# Designing a minibinder against DGCR6-like protein

The target is DiGeorge syndrome critical region protein 6-like from Tetrapoda, possibly just one domain of it.

Target sequence: MPRARRAAHSQPRRLQSPAAGGSVFPPAMERCGPGLGYEEPAERARQQERHYQLLSELQALVKGLPSACQQRLSYTILSDLALALIDGTVFEIVQGLLEIQHLTEKNLYNQRLKLHSEHRVLKQEMFHRHKEAQQSCKPHNLPILKAAQQRELEAVEQRIREEQRLMDEKIVLELDQKVVDQQSTLEKAGVSGFYITTNPQELTLQMNLLELIRKLQQKESLPEKAFS

Starting binder: MKIYLKRLFKKAKKFVKKFADDDDYEEVLDDLEDILYDSDDDDDDDWEEVFFEMLEIVLKVLRKNGGYKEYYWTWFNYMDFFFKLLDEEEEE

The site is mostly helical, mixing nonpolar patches such as Tyr109, Leu113 and Leu175 with charged residues such as Glu105, Arg112 and Glu211. The 92-residue binder meets it mainly through helices 3 and 4. All structures and binding outcomes here are computed, not measured.

Each mutant is compared with the baseline, the best design so far. Swaps are always in the binder. Residues numbered above 92 are the target's, and lower ones are the binder's unless stated otherwise.

## E48L

Glu48, in helix 3, rests on Leu113 and hydrogen-bonds through its backbone to Tyr109. The mutant's predicted affinity sinks far below the baseline. Leucine only grazes Tyr109, and Trp75 loses Leu175, so the swap may disturb how the neighboring helix sits.

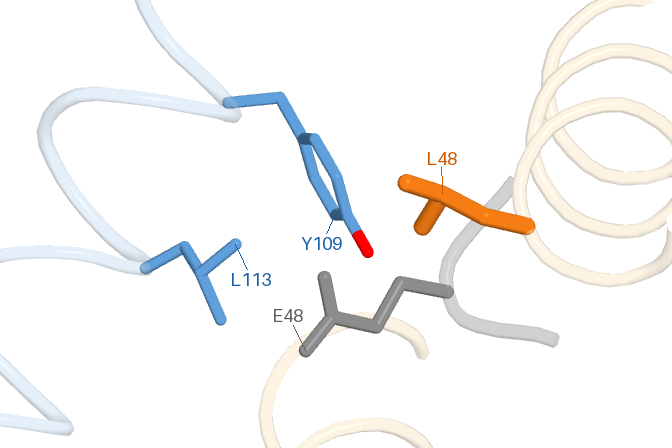
E48L near target Tyr109 and Leu113, with the old side chain gray, the new one orange and target residues blue. Each close-up shows one of several predicted models, with close polar atoms joined by dashes; the text follows the consensus of the predictions, so the two can differ.

## K64M

Lys64, in helix 3, makes a backbone hydrogen bond to Asn208 and lies near the like-charged Lys215. Judged against the baseline, the mutant's modelled hold is firmer. Methionine keeps the bond and packs against Met207, Asn208 and Glu211, probably trading repulsion for a snug fit. This becomes the baseline.

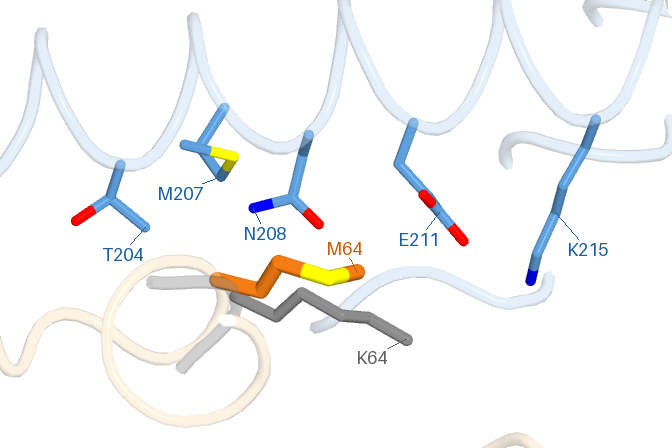
K64M beside target Met207, Asn208, Glu211 and Lys215.

## D21S, Y71L, F76S and E91D

Loop residue Asp21 skims the target's Pro66. In helix 4, Tyr71 bonds to Glu105 and touches Leu175, Phe76 covers Asp168, Ile171 and Val172, and Glu91 grazes Arg120. The predicted grip is tighter than before.

Ser21 settles on the target's Pro66, Leu71 meets nonpolar Val172 and Leu175, and Asp91 forms a salt bridge with Arg120, while Ser76 makes little contact. No swap can take the credit alone, and all four carry forward.

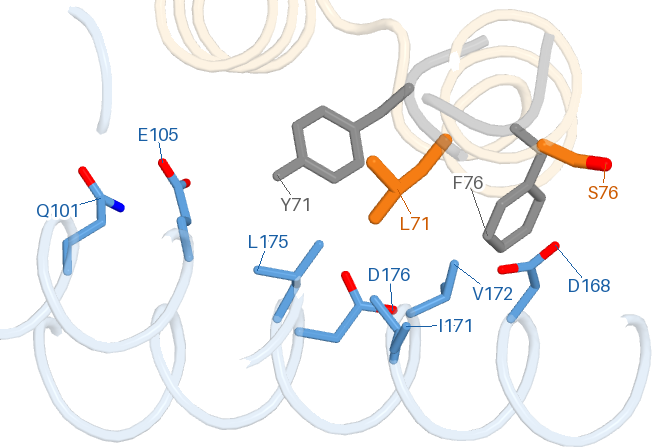
Y71L and F76S near target Glu105, Asp168, Val172 and Leu175.

## D23E, E48K, R63H and M64S

Asp23 bonds to the target's Ser67, and Glu48 touches Tyr109 and Leu113. Arg63 engages Gln101, Glu105 and Met207, beside Met64's patch around Asn208. Computed affinity after these swaps is reduced.

Glu23 loses contact, Lys48 and Ser64 keep only backbone bonds, and His63 lacks the salt bridge to Glu105. Any of these losses could contribute.

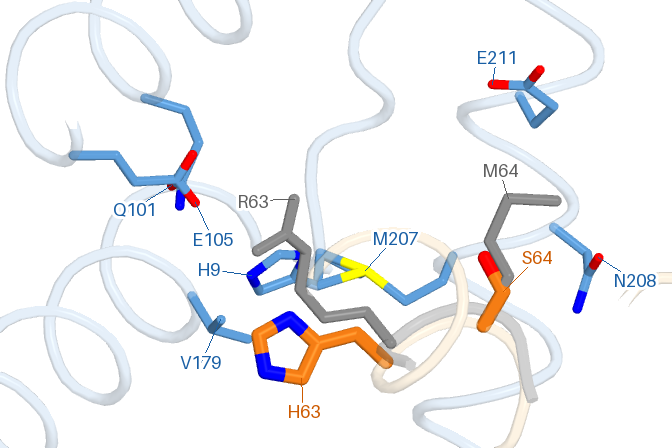
M64S and R63H near target Glu105, Met207, Asn208 and Glu211.

## F52K, Y68S and F83N

Phe52, in helix 3, lies against His102, Glu105, Lys106 and Tyr109. In helix 4, Tyr68 covers Pro200, Leu203 and Thr204, and Phe83 covers Arg112, Leu113 and His116. There is reason to expect much weaker binding.

Lys52 keeps only Tyr109, Ser68 bonds to Asp176 instead, and Asn83 keeps only His116. Lost aromatic packing is a likely cause, though this mutant cannot show which ring matters.

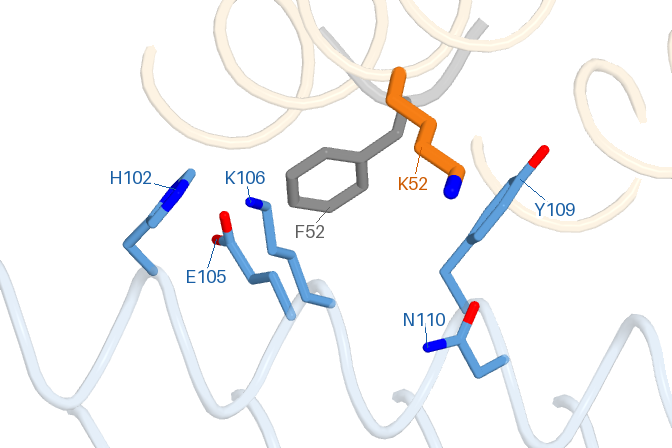
F52K near target His102, Glu105, Lys106 and Tyr109.

## F83N

Here Phe83, lying across Arg112, Leu113 and His116, changes alone. Predicted affinity is maintained. Asparagine touches His116 and bonds to it through the backbone. The ring seems dispensable, which shifts suspicion for the previous result toward the other swaps. The baseline keeps Phe83.

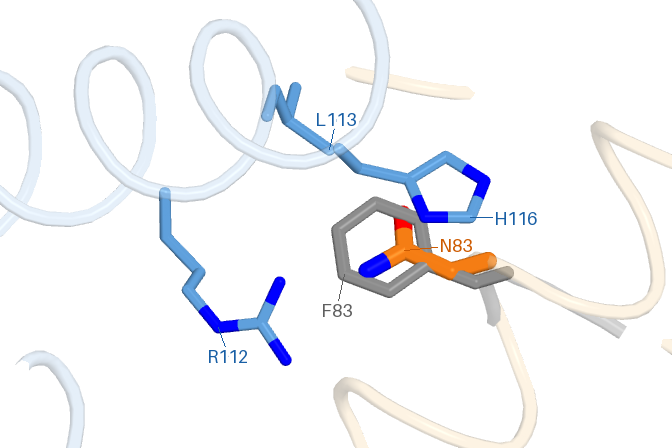
F83N beside target Arg112, Leu113 and His116.

## S21L, F52Q and M64N

Ser21 touches the target's Pro66, Phe52 spans His102 to Tyr109, and Met64 sits on Met207, Asn208 and Glu211. Affinity probably falls well below the baseline.

Leu21 and Asn64 barely reach the target, and Gln52 retains only Lys106. Polar amides may be poor substitutes for the nonpolar bulk at 52 and 64.

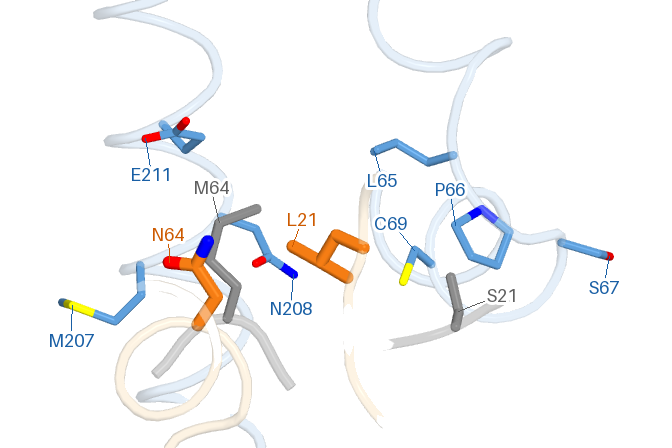
M64N and S21L near target Pro66, Met207, Asn208 and Glu211.

## F51H, Y72L and D80N

Phe51, in helix 3, brushes Tyr109. In helix 4, Tyr72 rests on Asp168, Glu169 and Val172, and Asp80 grazes Arg112. Against the baseline, the modelled hold is firmer.

His51 packs against Tyr109 and hydrogen-bonds to it, Leu72 keeps the tyrosine's partners, and Asn80 bonds to Arg112. Ser76 also gains a bond to Asp168. The added hydrogen bonds may explain the gain, and the three swaps join the baseline together.

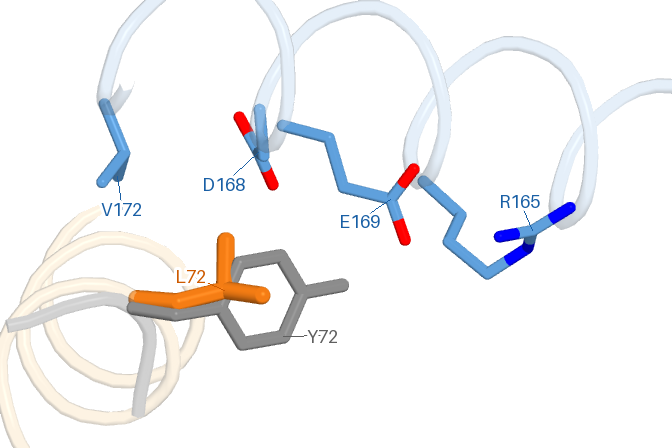
Y72L near target Asp168, Glu169 and Val172.

## E27N, K60L, F83E and E90H

Glu27, Lys60 and Glu90 form salt bridges with Lys215, Glu211 and Arg120 respectively, while Phe83 covers Arg112, Leu113 and His116. The predicted grip is much looser than before.

Those bridges vanish and the binder shifts. Glu83 pairs with Arg112, but apparently cannot offset charge pairs lost across the site.

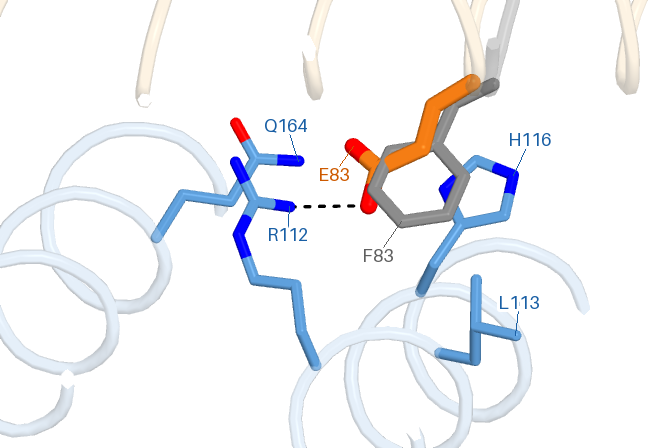
F83E near target Arg112, Leu113 and His116.

## F83T

Phe83 again starts against Arg112, Leu113 and His116. Computed affinity after the swap is essentially unchanged. Threonine keeps His116 and Met79 picks up Leu113, further suggesting that a small neutral residue suffices. The baseline stands.

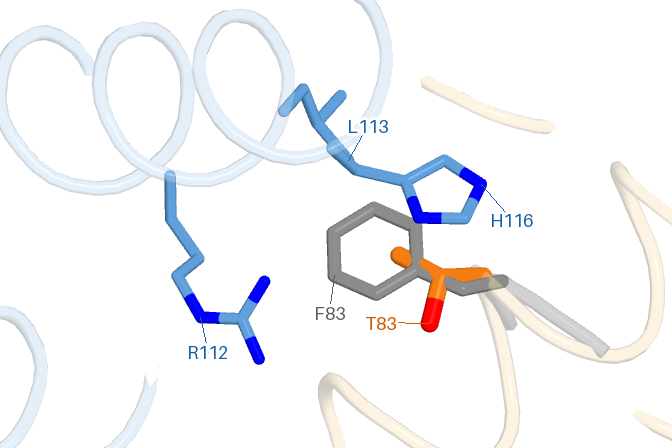
F83T beside target Arg112, Leu113 and His116.

## S76H

Ser76, in helix 4, hydrogen-bonds to Asp168. The swap is expected to make binding neither stronger nor weaker. Histidine makes the same bond, so either donor seems to serve. Serine stays.

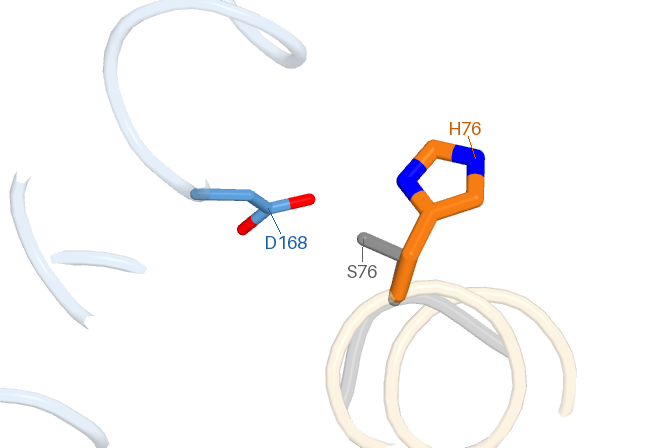
S76H beside target Asp168.

## F52N, E56I, K60G and Y68H

Phe52 spans His102 to Tyr109, Glu56 bonds to His102 near like-charged Glu105, Lys60 pairs with Glu211, and Tyr68 touches Pro200, Leu203 and Thr204. Predicted affinity worsens sharply.

His68 preserves its contacts and Ile56 packs against His102 and Glu105. However, Asn52 loses those two residues, Gly60 loses the target altogether, and the binder moves. Positions 52 and 60 are the likelier causes.

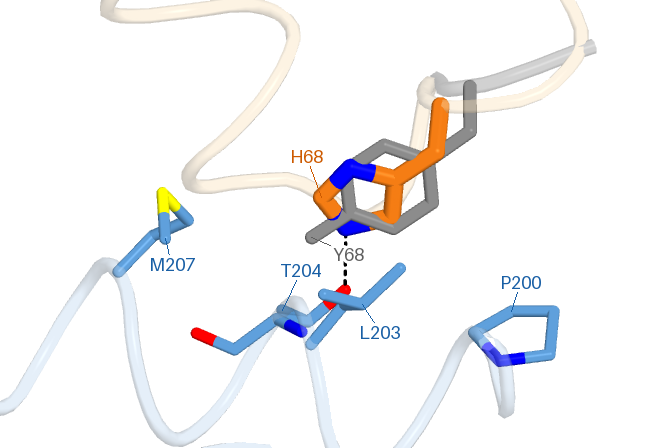
Y68H near target Pro200, Leu203 and Thr204.

## L29I, E48I and E56K

Leu29, in helix 2, has no steady target contact. Glu48 touches Tyr109 and Leu113, and Glu56 bonds to His102. Affinity probably stays level with the baseline, which is kept.

Ile29 remains out of contact, and Lys56 still bonds to His102. Ile48 preserves the backbone bond and Leu113 packing that leucine lost, so holding those contacts may matter more than charge at 48.

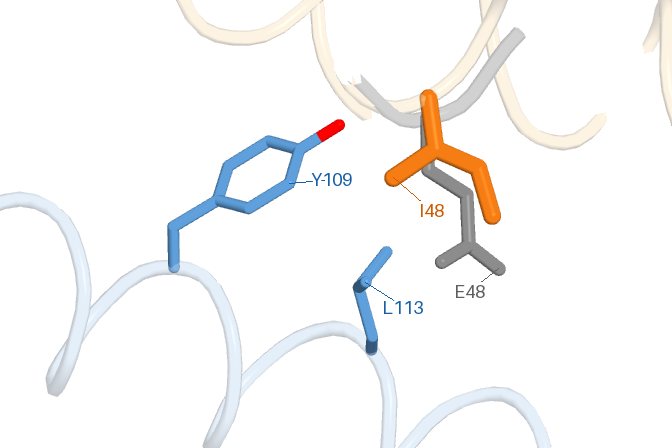
E48I beside target Tyr109 and Leu113.

## S76T, M79E and D91M

Along helix 4, Ser76 bonds to Asp168, Met79 lies on Tyr109 and Arg112, and Asp91 pairs with Arg120. Judged against the baseline, the modelled hold is far looser.

Thr76 touches Asp168 without the bond, and Met91 loses contact. Glu79 gains a salt bridge to Arg112, but tucking a charge against Tyr109 may cost more than that returns. The effects cannot be separated.

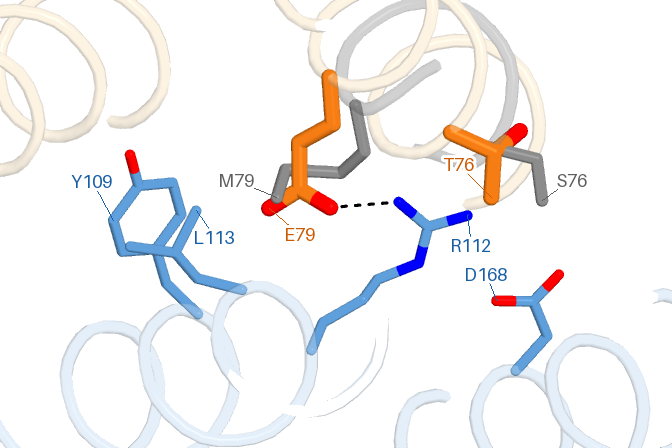
M79E and S76T near target Tyr109, Arg112 and Asp168.

## W75N

Trp75, in helix 4, packs against Tyr109, Arg112, Asp168, Ile171 and Leu175, and hydrogen-bonds to Asp168. The predicted grip is far looser than before. Asparagine makes no lasting contact and the binder shifts. The large indole probably anchors the interface by spanning two target helices, which a short amide cannot do.

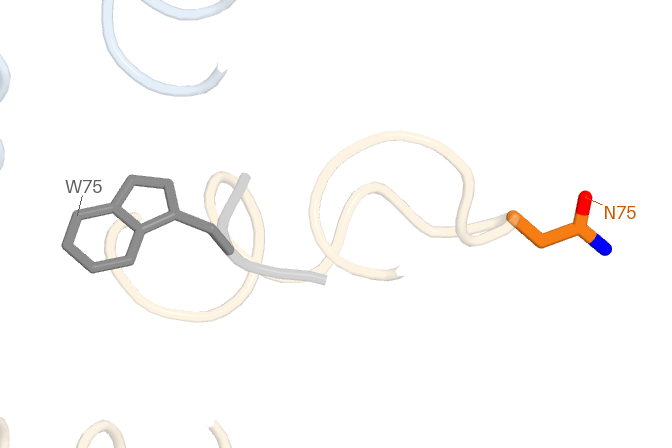
W75N, with the earlier binder superimposed on the mutant's pose and no target residue near enough to draw.

## E56A

Glu56, in helix 3, bonds to His102 close to the like-charged Glu105. Computed affinity after the swap is about the same. Alanine hardly reaches either, but Glu53 takes over the His102 bond, which may compensate. Glu56 remains.

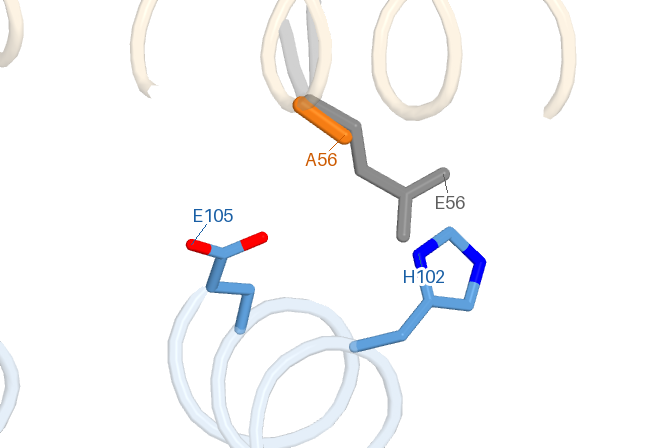
E56A beside target His102 and Glu105.

## Y68S

Tyr68 rests on Pro200 and Leu203 and bonds to Thr204. There is reason to expect little change in binding. Serine only grazes Leu203, while the backbone of Gly66 bonds to Thr204, perhaps standing in. With Y68S and F83N each tolerated alone, F52K is the main suspect in their earlier combination. The baseline keeps Tyr68.

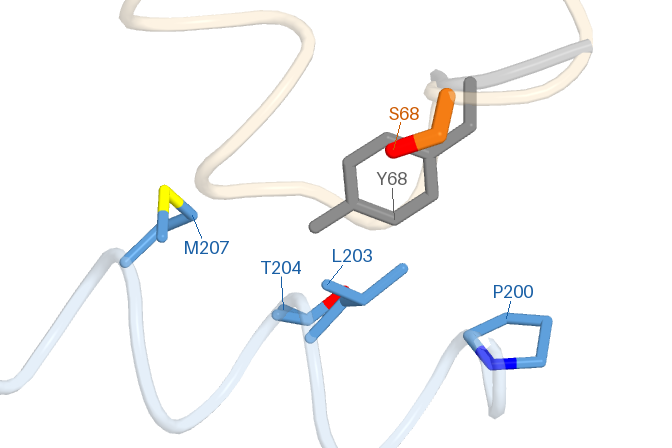
Y68S near target Pro200, Leu203 and Thr204.

## F52L, L55M and L71F

Phe52 spans His102 to Tyr109, Leu55 touches Tyr109, and Leu71 touches Val172. Predicted affinity drops steeply.

Met55 keeps Tyr109, but Leu52 loses His102 and Glu105, Phe71 finds no stable contact, and the binder shifts. Nonpolar character alone may not be enough at 52, though Phe71 could also be responsible.

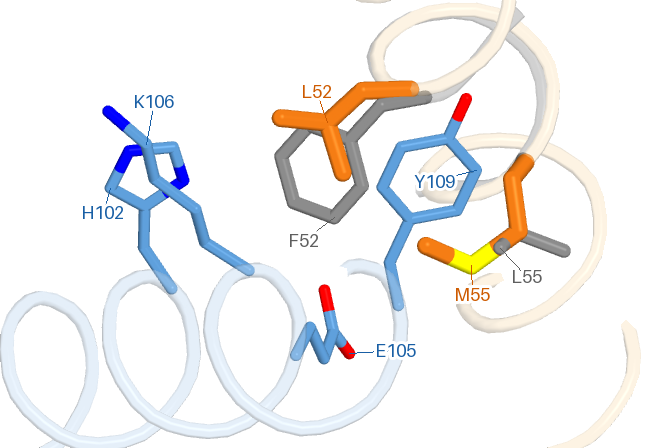
F52L and L55M near target His102, Glu105, Lys106 and Tyr109.

## The resulting design

The best design carries D21S, F51H, K64M, Y71L, Y72L, F76S, D80N and E91D. Its interface is modelled with confidence, and it is predicted to bind far better than the start.

Final binder: MKIYLKRLFKKAKKFVKKFASDDDYEEVLDDLEDILYDSDDDDDDDWEEVHFEMLEIVLKVLRMNGGYKELLWTWSNYMNFFFKLLDEEEDE

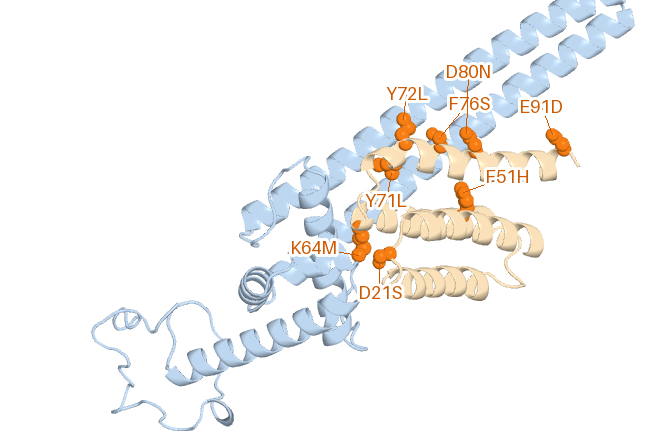
The final complex, with the target pale blue, the binder pale orange and side chains that differ from the start as orange spheres.

## What the target wants

The predictions favor a bulky core on the target's helices: tryptophan at binder position 75, reaching from Tyr109 to Leu175, and probably phenylalanine at 52. Every mutant replacing Phe52 fares far worse, although each carries other swaps. Position 64 favors methionine against Met207 over lysine near Lys215.

Support comes only from combined swaps for nonpolar residues at 71, 72 and 79, and for hydrogen-bonding residues at 51, 76 and 80. The same holds for complementary charges: Lys60 facing Glu211, Arg63 facing Glu105, Glu27 facing Lys215, and acids at 90 and 91 facing Arg120.

Positions 56, 68 and 83 tolerate smaller neutral residues individually. The predictions argue against a small polar residue in place of Trp75, leucine at 48, replacing Phe52, and removing several salt bridges at once.